# Minibinder variants against the phosphocarrier protein HPr

The binder covered a β-sheet edge and the adjoining sheet face of the phosphocarrier protein HPr from Burkholderiaceae. In the starting design, its second strand paired with that edge and its third helix lay across the face. All structures and binding effects here were computed, not measured.

Target sequence: MATVVYFEVGAVWSQSGAYAARDALVETARRFDSDILLIANGRRGNAKDGMAISSLQVRRGTSAQVLASGPDEEAALRALLPLLQEG

Starting binder, the initial running best: SNKKIIVSLKLGGNIIIPVFSKKELRKLYGEKAEVTQEEAQEVFEETYKAYRKEYEKNRKKIEENVEAFIKFVNKLQKEFERRLRKFIKRKSQ

Structure prediction before any mutation:
């Protein structure tokens, strides 16, 4: 099954460092076997795909959800949530 | 502390909704506003009870389709926030 966590996007995602934050998120997500989906602004994107994440156009304070489904879903969320909420 | 109150529910999958830190709660509802972890969790579980019939009717679709699951959880989350806000205001007054 899956775990979904609601959160607010961190400040780093509204700054010049947003490209690096996206790249770090994707690199981290790719280490896990779970399927990982980021949901924001009425869109969803595979967290292992940088272009998909950029298309969500998240900013500081955006209400979002991250869903992970797989054998390591809890570990994946523990690693990704700090990156999503950075700043 | 900076730790947020987190409510959760297991409906085939896990639903985790951070709510407020103590600082955030006071900023939104005043210095005397309080809600415990148990109180927030109870409001969340009672909210689900109001949607239990809809969940059971659509169980297979919700458990097998991410879009259906997120749609249901968003509806649940919105009503939970409405009820939690009312609970906090009543408790603070």
């Amino acid at each position: 099954m899956a775990t979904v966590v609601y959160f607010e996007v961190g400040a780093v995602w509204s700054q010049s460092g947003a490209y690096a934050a996206r790249d770090a998120l994707v690199e981290t997500a790719r280490r896990f076997d779970s399927d990982i989906l980021l949901i924001a602004n009425g869109r969803r994107g595979n967290a292992k795909d940088g272009m998909a994440i950029s298309s969500l156009q998240v900013r500081r304070g955006t209400s979002a959800q991250v869903l992970a489904s797989g054998p390591d879903e809890e570990a994946a969320l523990r690693a990704l949530l700090p990156l999503l909420q950075e700043g | 502390s900076n730790k947020k109150i987190i409510v959760s529910l297991k409906l085939g999958g896990n639903i985790i909704i951070p709510v407020f830190s103590k600082k955030e709660l006071r900023k939104l509802y005043g210095e005397k506003a309080e809600v415990t972890q148990e109180e927030a969790q109870e409001v969340f579980e009672e909210t689900y009870k109001a949607y239990r019939k809809e969940y059971e009717k659509n169980r297979k679709k919700i458990e097998e389709n991410v879009e259906a699951f997120i749609k249901f959880v968003n509806k649940l989350q919105k009503e939970f926030e409405r009820r939690l806000r009312k609970f906090i205001k009543r408790k603070s007054q």

Round 1. Binder isoleucine 16 to leucine was combined with isoleucine 70 to valine. Ile16 had touched target Thr3 and Val5 and formed backbone hydrogen bonds with Val4 and Tyr6, while Ile70 rested on target Ile39. Once both mutations were introduced, the binder was predicted to be neither tighter nor weaker, so the running best stood. The pose shifted, Leu16 kept only target Val5, and Val70 merely grazed the sheet. New contacts, including binder Phe69 against target Met1, may have compensated.

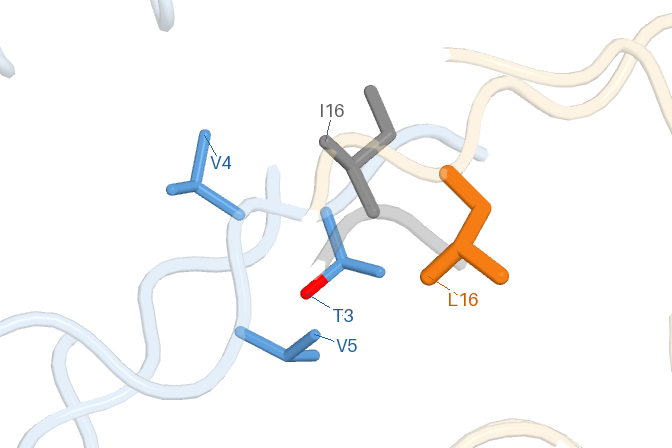
Isoleucine 16 to leucine beside target Thr3, Val4 and Val5, with the old side chain gray, the new one orange and target residues blue. The close-ups each come from a single predicted structure, whose polar contacts are dashed; a bond that most other predictions lack is treated as absent in the text.

Round 2. Isoleucine 15 to methionine came with asparagine 74 to isoleucine. Ile15 had lain against target Val4, and Asn74 had hydrogen-bonded to target Tyr6. The variant was predicted to engage the target less strongly than the running best did, and was dropped. It could not be placed reliably. Isoleucine's side chain cannot hydrogen-bond, which may have mattered, though either mutation could have been responsible.

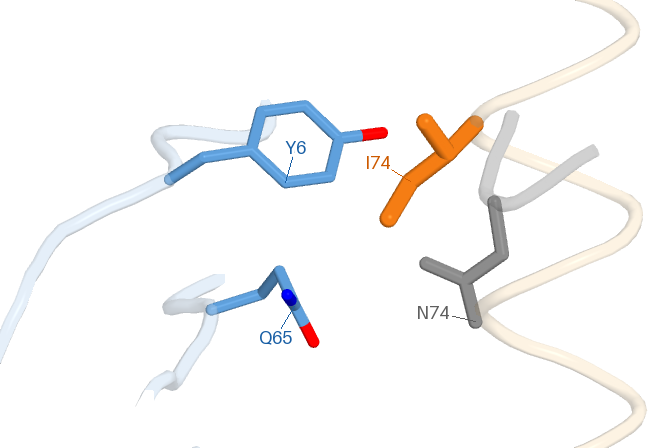
Asparagine 74 to isoleucine beside target Tyr6 and Gln65.

Round 3. Isoleucine 17 to leucine was paired with arginine 52 to lysine. Ile17 had touched target Tyr6, whereas Arg52 had no lasting target contact. The predicted result was a large regression from the running best, and both were discarded. No dependable pose emerged. Losing β-branching, which favors strands, at position 17 was one possible cause.

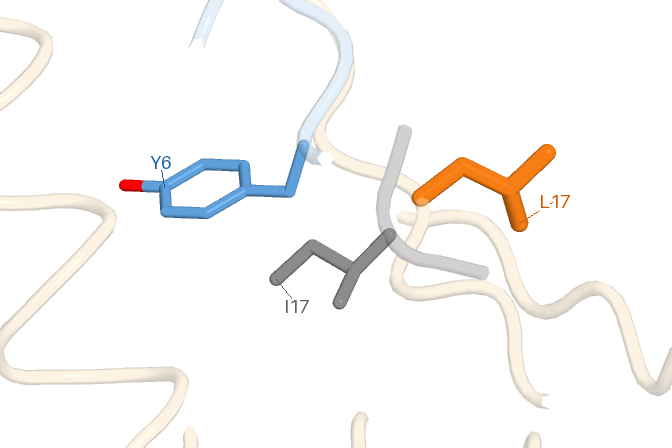
Isoleucine 17 to leucine, overlaid on the earlier pose, beside target Tyr6.

Round 4. Asparagine 14 to leucine replaced a residue that had paired with the backbone of target Ala2 and Val4, and had touched and hydrogen-bonded to Thr3. With leucine introduced, modelled binding became neither tighter nor weaker, and the mutation was not kept. Leu14 preserved the pairing and packing without the hydrogen bond to target Thr3, suggesting that bond contributed little.

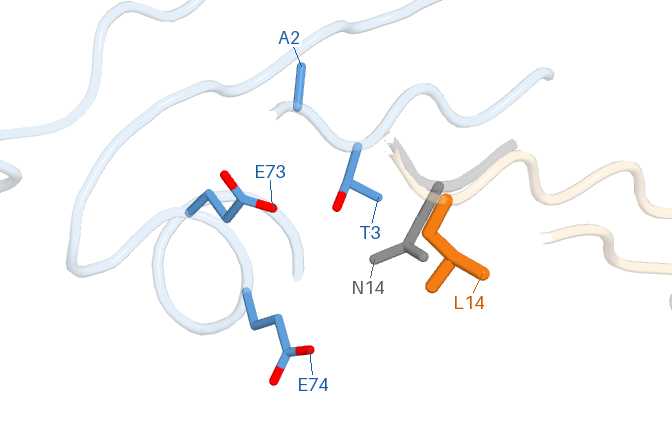
Asparagine 14 to leucine beside target Ala2 and Thr3.

Round 5. Asparagine 14 to histidine and isoleucine 16 to alanine altered both residues that had paired with the target strand and covered its Thr3 and Val5. This variant was expected to engage less strongly than the running best and was set aside. Its contacts were uncertain. Alanine may have offered too little nonpolar surface, but histidine was not tested separately.

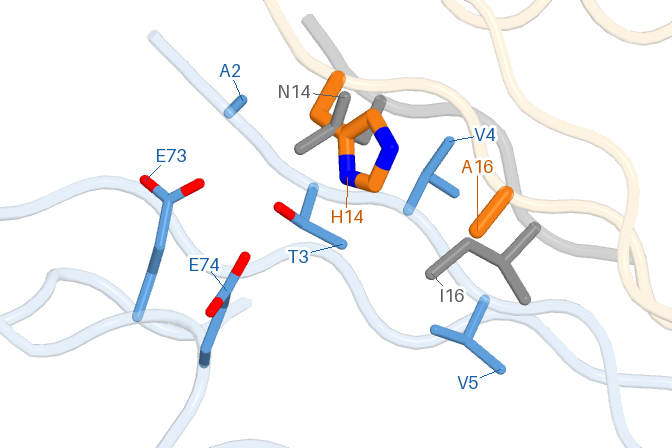
Asparagine 14 to histidine and isoleucine 16 to alanine along target Ala2 to Val5.

Round 6. Phenylalanine 69 to isoleucine accompanied isoleucine 70 to phenylalanine in the third helix. Phe69 had covered target Val4 and Leu67, and Ile70 had met target Ile39. The swap registered as a computed regression and was dropped. No reliable pose resulted. Since composition was unchanged, the placement of bulk probably mattered more than overall hydrophobicity.

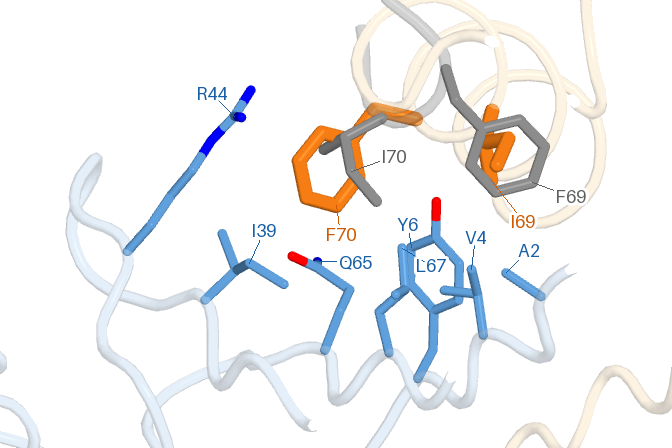
Phenylalanine 69 to isoleucine and isoleucine 70 to phenylalanine near target Val4, Ile39 and Leu67.

Round 7. Glutamate 67 to aspartate shortened a helix residue that had just brushed target Arg44. Once it was introduced, the design became a weaker binder in the prediction, so glutamate stayed. The variant's placement was unclear. Aspartate kept the charge, but its shorter reach or lower helix propensity may have hurt.

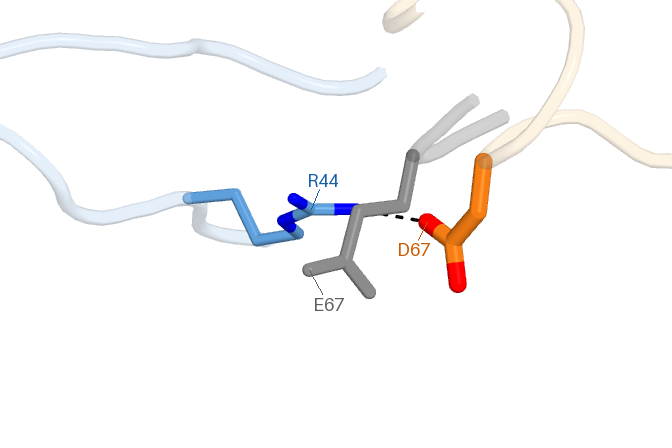
Glutamate 67 to aspartate beside target Arg44.

Round 8. Isoleucine 5 to phenylalanine and valine 7 to phenylalanine enlarged first-strand residues that had no consistent target contact. The variant was predicted to engage less strongly than the running best and was not retained. With no trustworthy pose, contacts did not explain the loss. The rings may have crowded the binder's own fold.

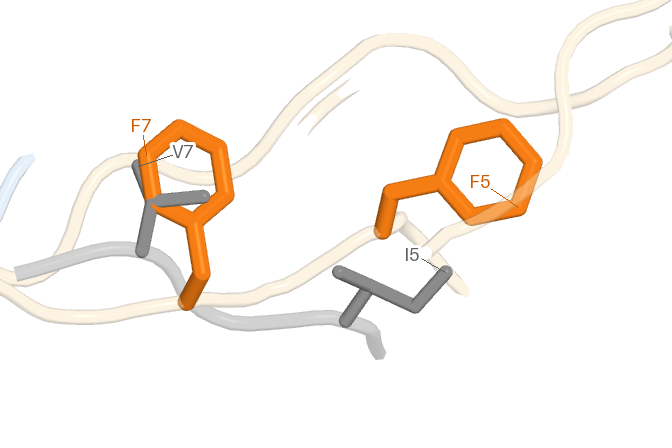
Isoleucine 5 to phenylalanine and valine 7 to phenylalanine, with no target residue close enough to draw.

Round 9. Asparagine 14 to leucine returned alongside proline 18 to serine. Asn14 had lain along target Ala2 to Val4, and Pro18 against target Tyr6. The prediction was a regression from the running best, and neither was kept. The pose was unresolved, but Leu14 alone had been neutral, which pointed to serine. Its small polar side chain probably offered the tyrosine ring little.

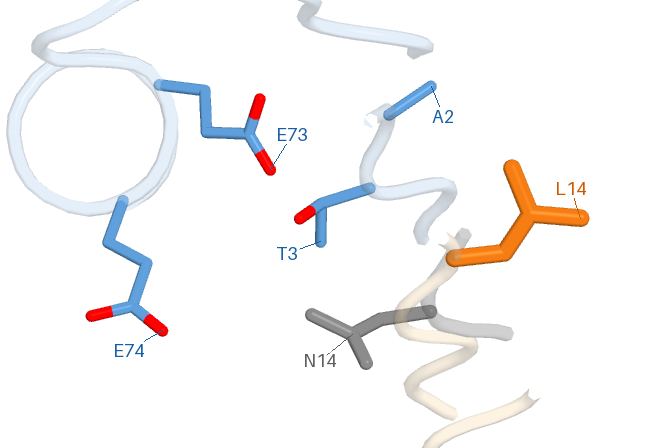
Asparagine 14 to leucine near target Ala2 and Thr3.

Round 10. Glycine 12 to valine was combined with phenylalanine 69 to valine. Gly12, in a loop, had skimmed target Met1, and Phe69 had rested on target Val4 and Leu67. With both introduced, predicted binding became far weaker, and they were discarded. No clear pose remained. A constrained loop, the missing ring, or both could have been responsible.

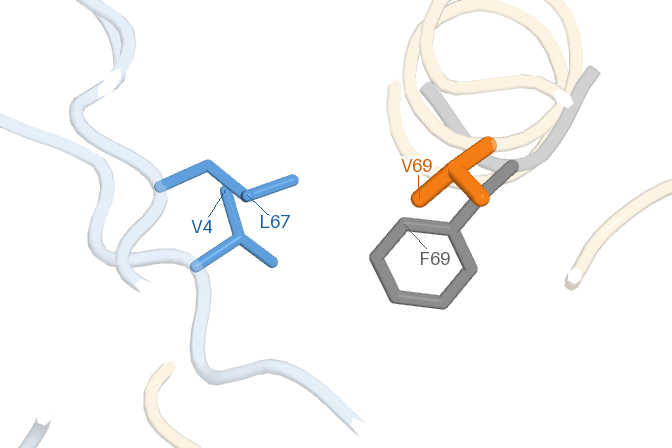
Phenylalanine 69 to valine, overlaid on the earlier pose, beside target Val4 and Leu67.

Round 11. Isoleucine 15 to leucine reshaped a side chain that had touched target Val4. The variant engaged the target less strongly than the running best in the model, and was dropped. Its contacts could not be established. The two residues are isomers, so this strand position seemed to prefer β-branching.

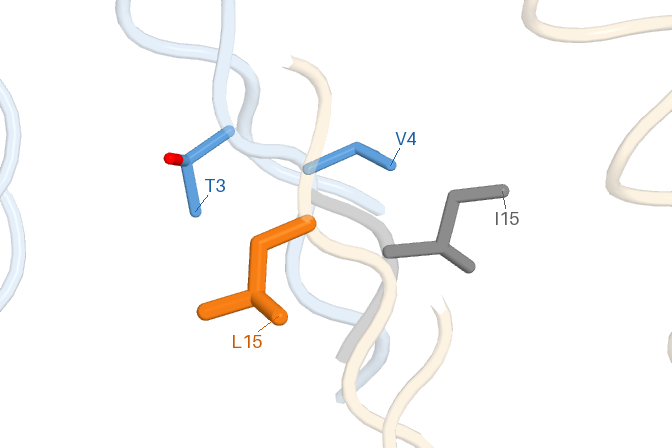
Isoleucine 15 to leucine, overlaid on the earlier pose, beside target Thr3 and Val4.

Round 12. Proline 18 to arginine replaced a strand residue lying against target Tyr6. The computed result was a large improvement, and the variant became the running best. Arg18 still lay against that ring, but the pose shifted. Binder Ile15 took over backbone pairing with target Ala2 from Asn14, which left target Thr3 but kept a hydrogen bond to Ala2. Binder Lys4 gained a hydrogen bond to target Gln85. Proline lacks a backbone NH, so replacing it probably let the strand realign, while arginine, unlike serine, was long enough to cover the ring.

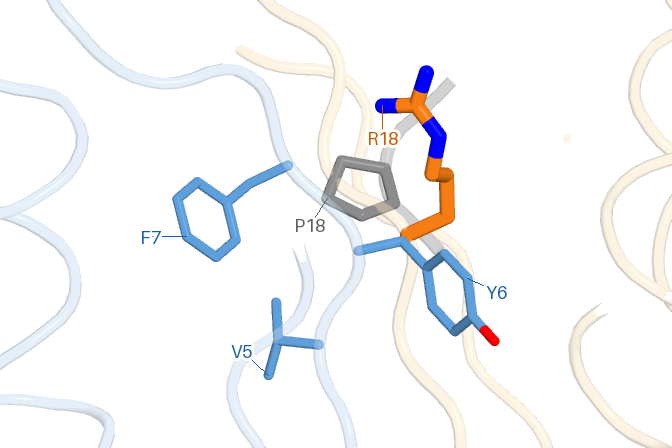
Proline 18 to arginine beside target Val5, Tyr6 and Phe7.

Round 13. Valine 19 to isoleucine came with isoleucine 70 to leucine. In the new pose, Val19 had paired with the backbone of target Tyr6, and Ile70 had touched target Ile39 and Leu67. Once both were introduced, the design became a tighter predicted binder and the running best. Ile19 kept the pairing and reached target Val5. Leu70 kept target Ile39, although both it and binder Phe69 lost target Leu67. The added strand packing may have helped, but neither mutation was isolated.

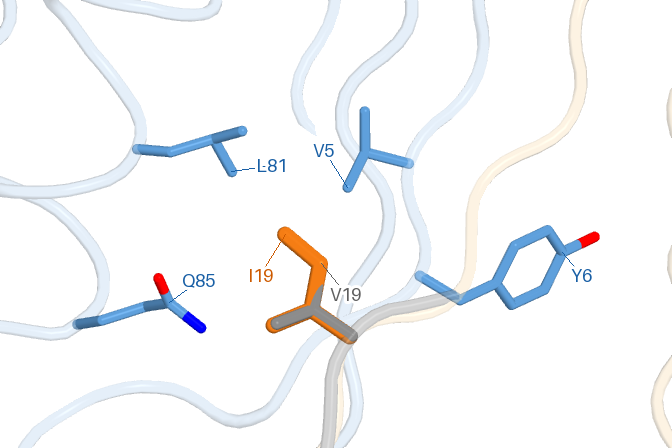
Valine 19 to isoleucine near target Val5, Tyr6, Leu81 and Gln85.

Round 14. Isoleucine 16 to lysine was paired with glutamate 67 to isoleucine. By then, Ile16 rested on target Val4 and Glu67 formed a salt bridge with target Arg44. The variant was predicted to engage far less strongly than the running best and was discarded. It lacked a credible pose. Putting charge on a nonpolar patch and removing the salt bridge were both plausible costs.

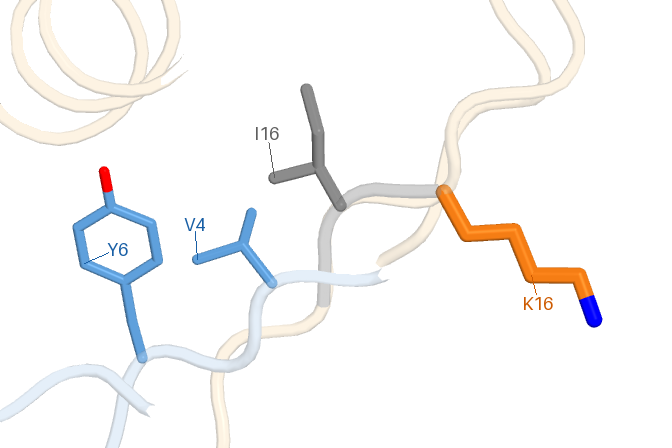
Isoleucine 16 to lysine, overlaid on the earlier pose, beside target Val4 and Tyr6.

Round 15. Lysine 4 to isoleucine accompanied isoleucine 17 to leucine. Lys4 had hydrogen-bonded to target Gln85, while Ile17 had paired with target Val4 and Tyr6 and touched Val5. The modelled outcome was a regression, leaving the running best unchanged. Leu17 preserved the strand contacts, but Ile4 made no lasting contact. The lost hydrogen bond, leucine's weaker strand preference, or both may have contributed.

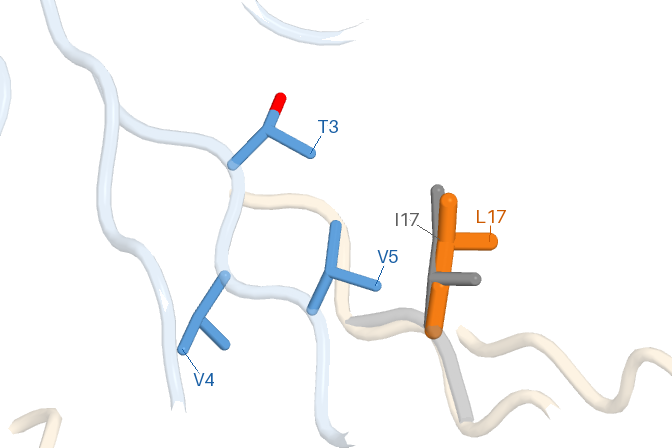
Isoleucine 17 to leucine beside target Thr3, Val4 and Val5.

Round 16. Isoleucine 19 to tryptophan enlarged a residue that had touched target Val5 and paired with Tyr6. With tryptophan introduced, the binder was expected to be weaker, so isoleucine stayed. Trp19 kept the backbone pairing but exchanged Val5 for Leu81 and Gln85 on the target's helix. Those contacts apparently did not replace close packing between the strands.

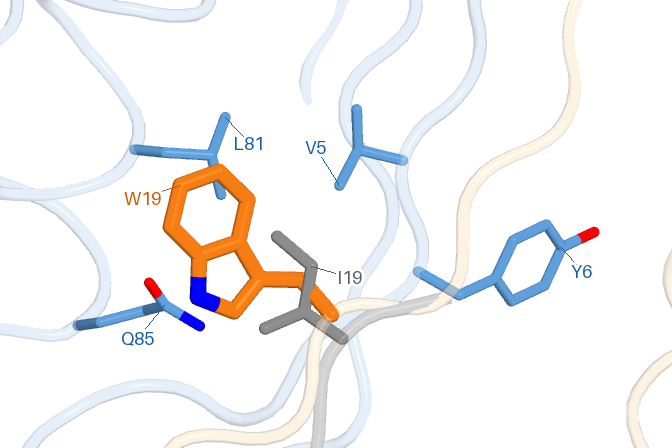
Isoleucine 19 to tryptophan near target Val5, Tyr6, Leu81 and Gln85.

Round 17. Asparagine 14 to phenylalanine replaced a residue that had hydrogen-bonded to the backbone of target Ala2. The variant was predicted to engage about as strongly as the running best and was not carried forward. Phe14 leaned on target Ala2, and binder Gly13 gained a backbone bond to it, perhaps an even trade.

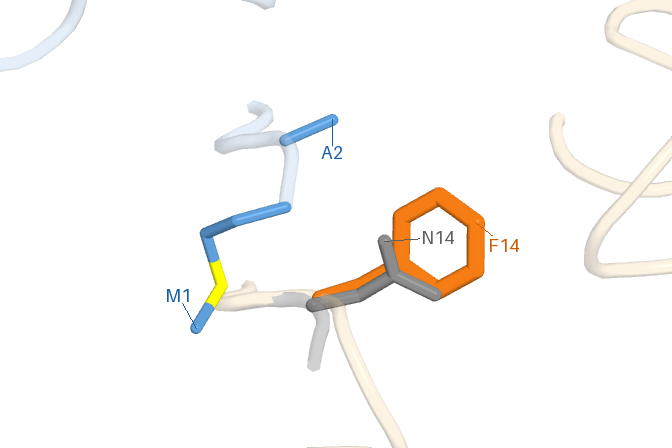
Asparagine 14 to phenylalanine beside target Met1 and Ala2.

Round 18. Isoleucine 15 to threonine was combined with glutamine 77 to isoleucine. Ile15 had touched target Met1 and Thr3 and paired with Ala2 and Val4, while Gln77 lay on target Tyr6. The pair was a predicted improvement and gave the new running best. Thr15 lost only target Met1, and Ile77 remained on the tyrosine. Threonine's β-branching may have preserved the strand while isoleucine gave the ring a more hydrophobic partner, though their effects were not separated.

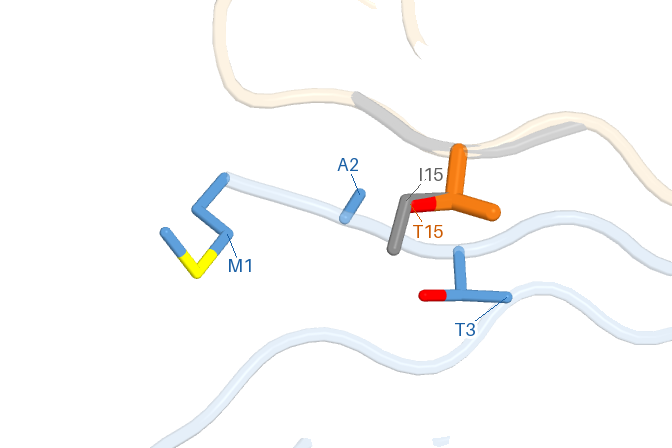
Isoleucine 15 to threonine beside target Met1, Ala2 and Thr3.

Round 19. Isoleucine 16 to aspartate changed a side chain resting on target Val4. Once it was introduced, computed binding became far weaker, and the mutation was dropped. The binder could not be positioned reliably. A short, charged residue with low strand propensity probably suited this nonpolar site poorly.

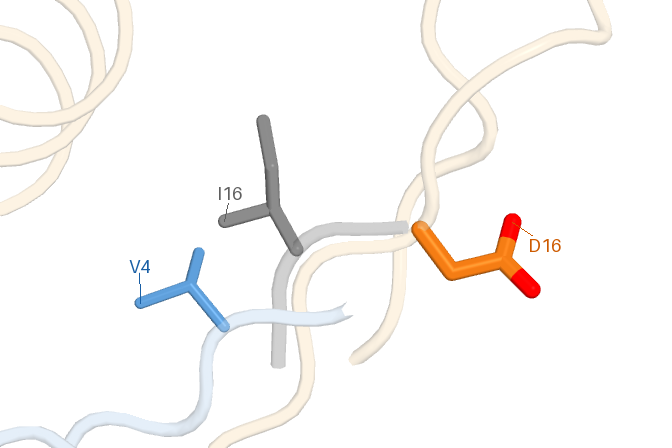
Isoleucine 16 to aspartate, overlaid on the earlier pose, beside target Val4.

The best design overall came from round 18. It carried proline 18 to arginine, valine 19 to isoleucine, isoleucine 70 to leucine, isoleucine 15 to threonine and glutamine 77 to isoleucine. Its interface was modelled with confidence, and it was predicted to bind far better than the start.

Final binder: SNKKIIVSLKLGGNTIIRIFSKKELRKLYGEKAEVTQEEAQEVFEETYKAYRKEYEKNRKKIEENVEAFLKFVNKLIKEFERRLRKFIKRKSQ

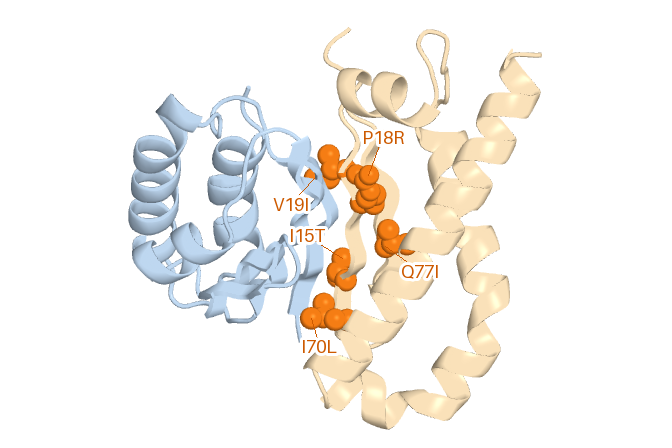
The final complex, with the target pale blue, the binder pale orange and side chains that differ from the start as orange spheres.

The predictions favored a binder strand whose positions 15, 17 and 19 paired with the backbone of target Ala2, Val4 and Tyr6, with β-branched side chains against target Thr3 and Val5. Between them, position 16 did best with a sizeable aliphatic residue on target Val4, and position 18 with arginine on target Tyr6. Position 14 was tolerant.

On the binder's helix, the favored arrangement put Phe69 on target Val4 and Leu70 on target Ile39, and surrounded target Tyr6 with nonpolar Val73 and Ile77 and hydrogen-bonding Asn74. Around this core, binder Glu67 and Lys27 formed salt bridges with target Arg44 and Glu8, respectively, and binder Lys4 hydrogen-bonded to target Gln85.

The predictions disfavored proline or serine at binder position 18, leucine at 15, aspartate at 16 or 67, and tryptophan at 19. Paired mutations gave less certain warnings against leucine at 17, a smaller residue at 69, losing Lys4 or Asn74, and bulky rings in the binder's first strand.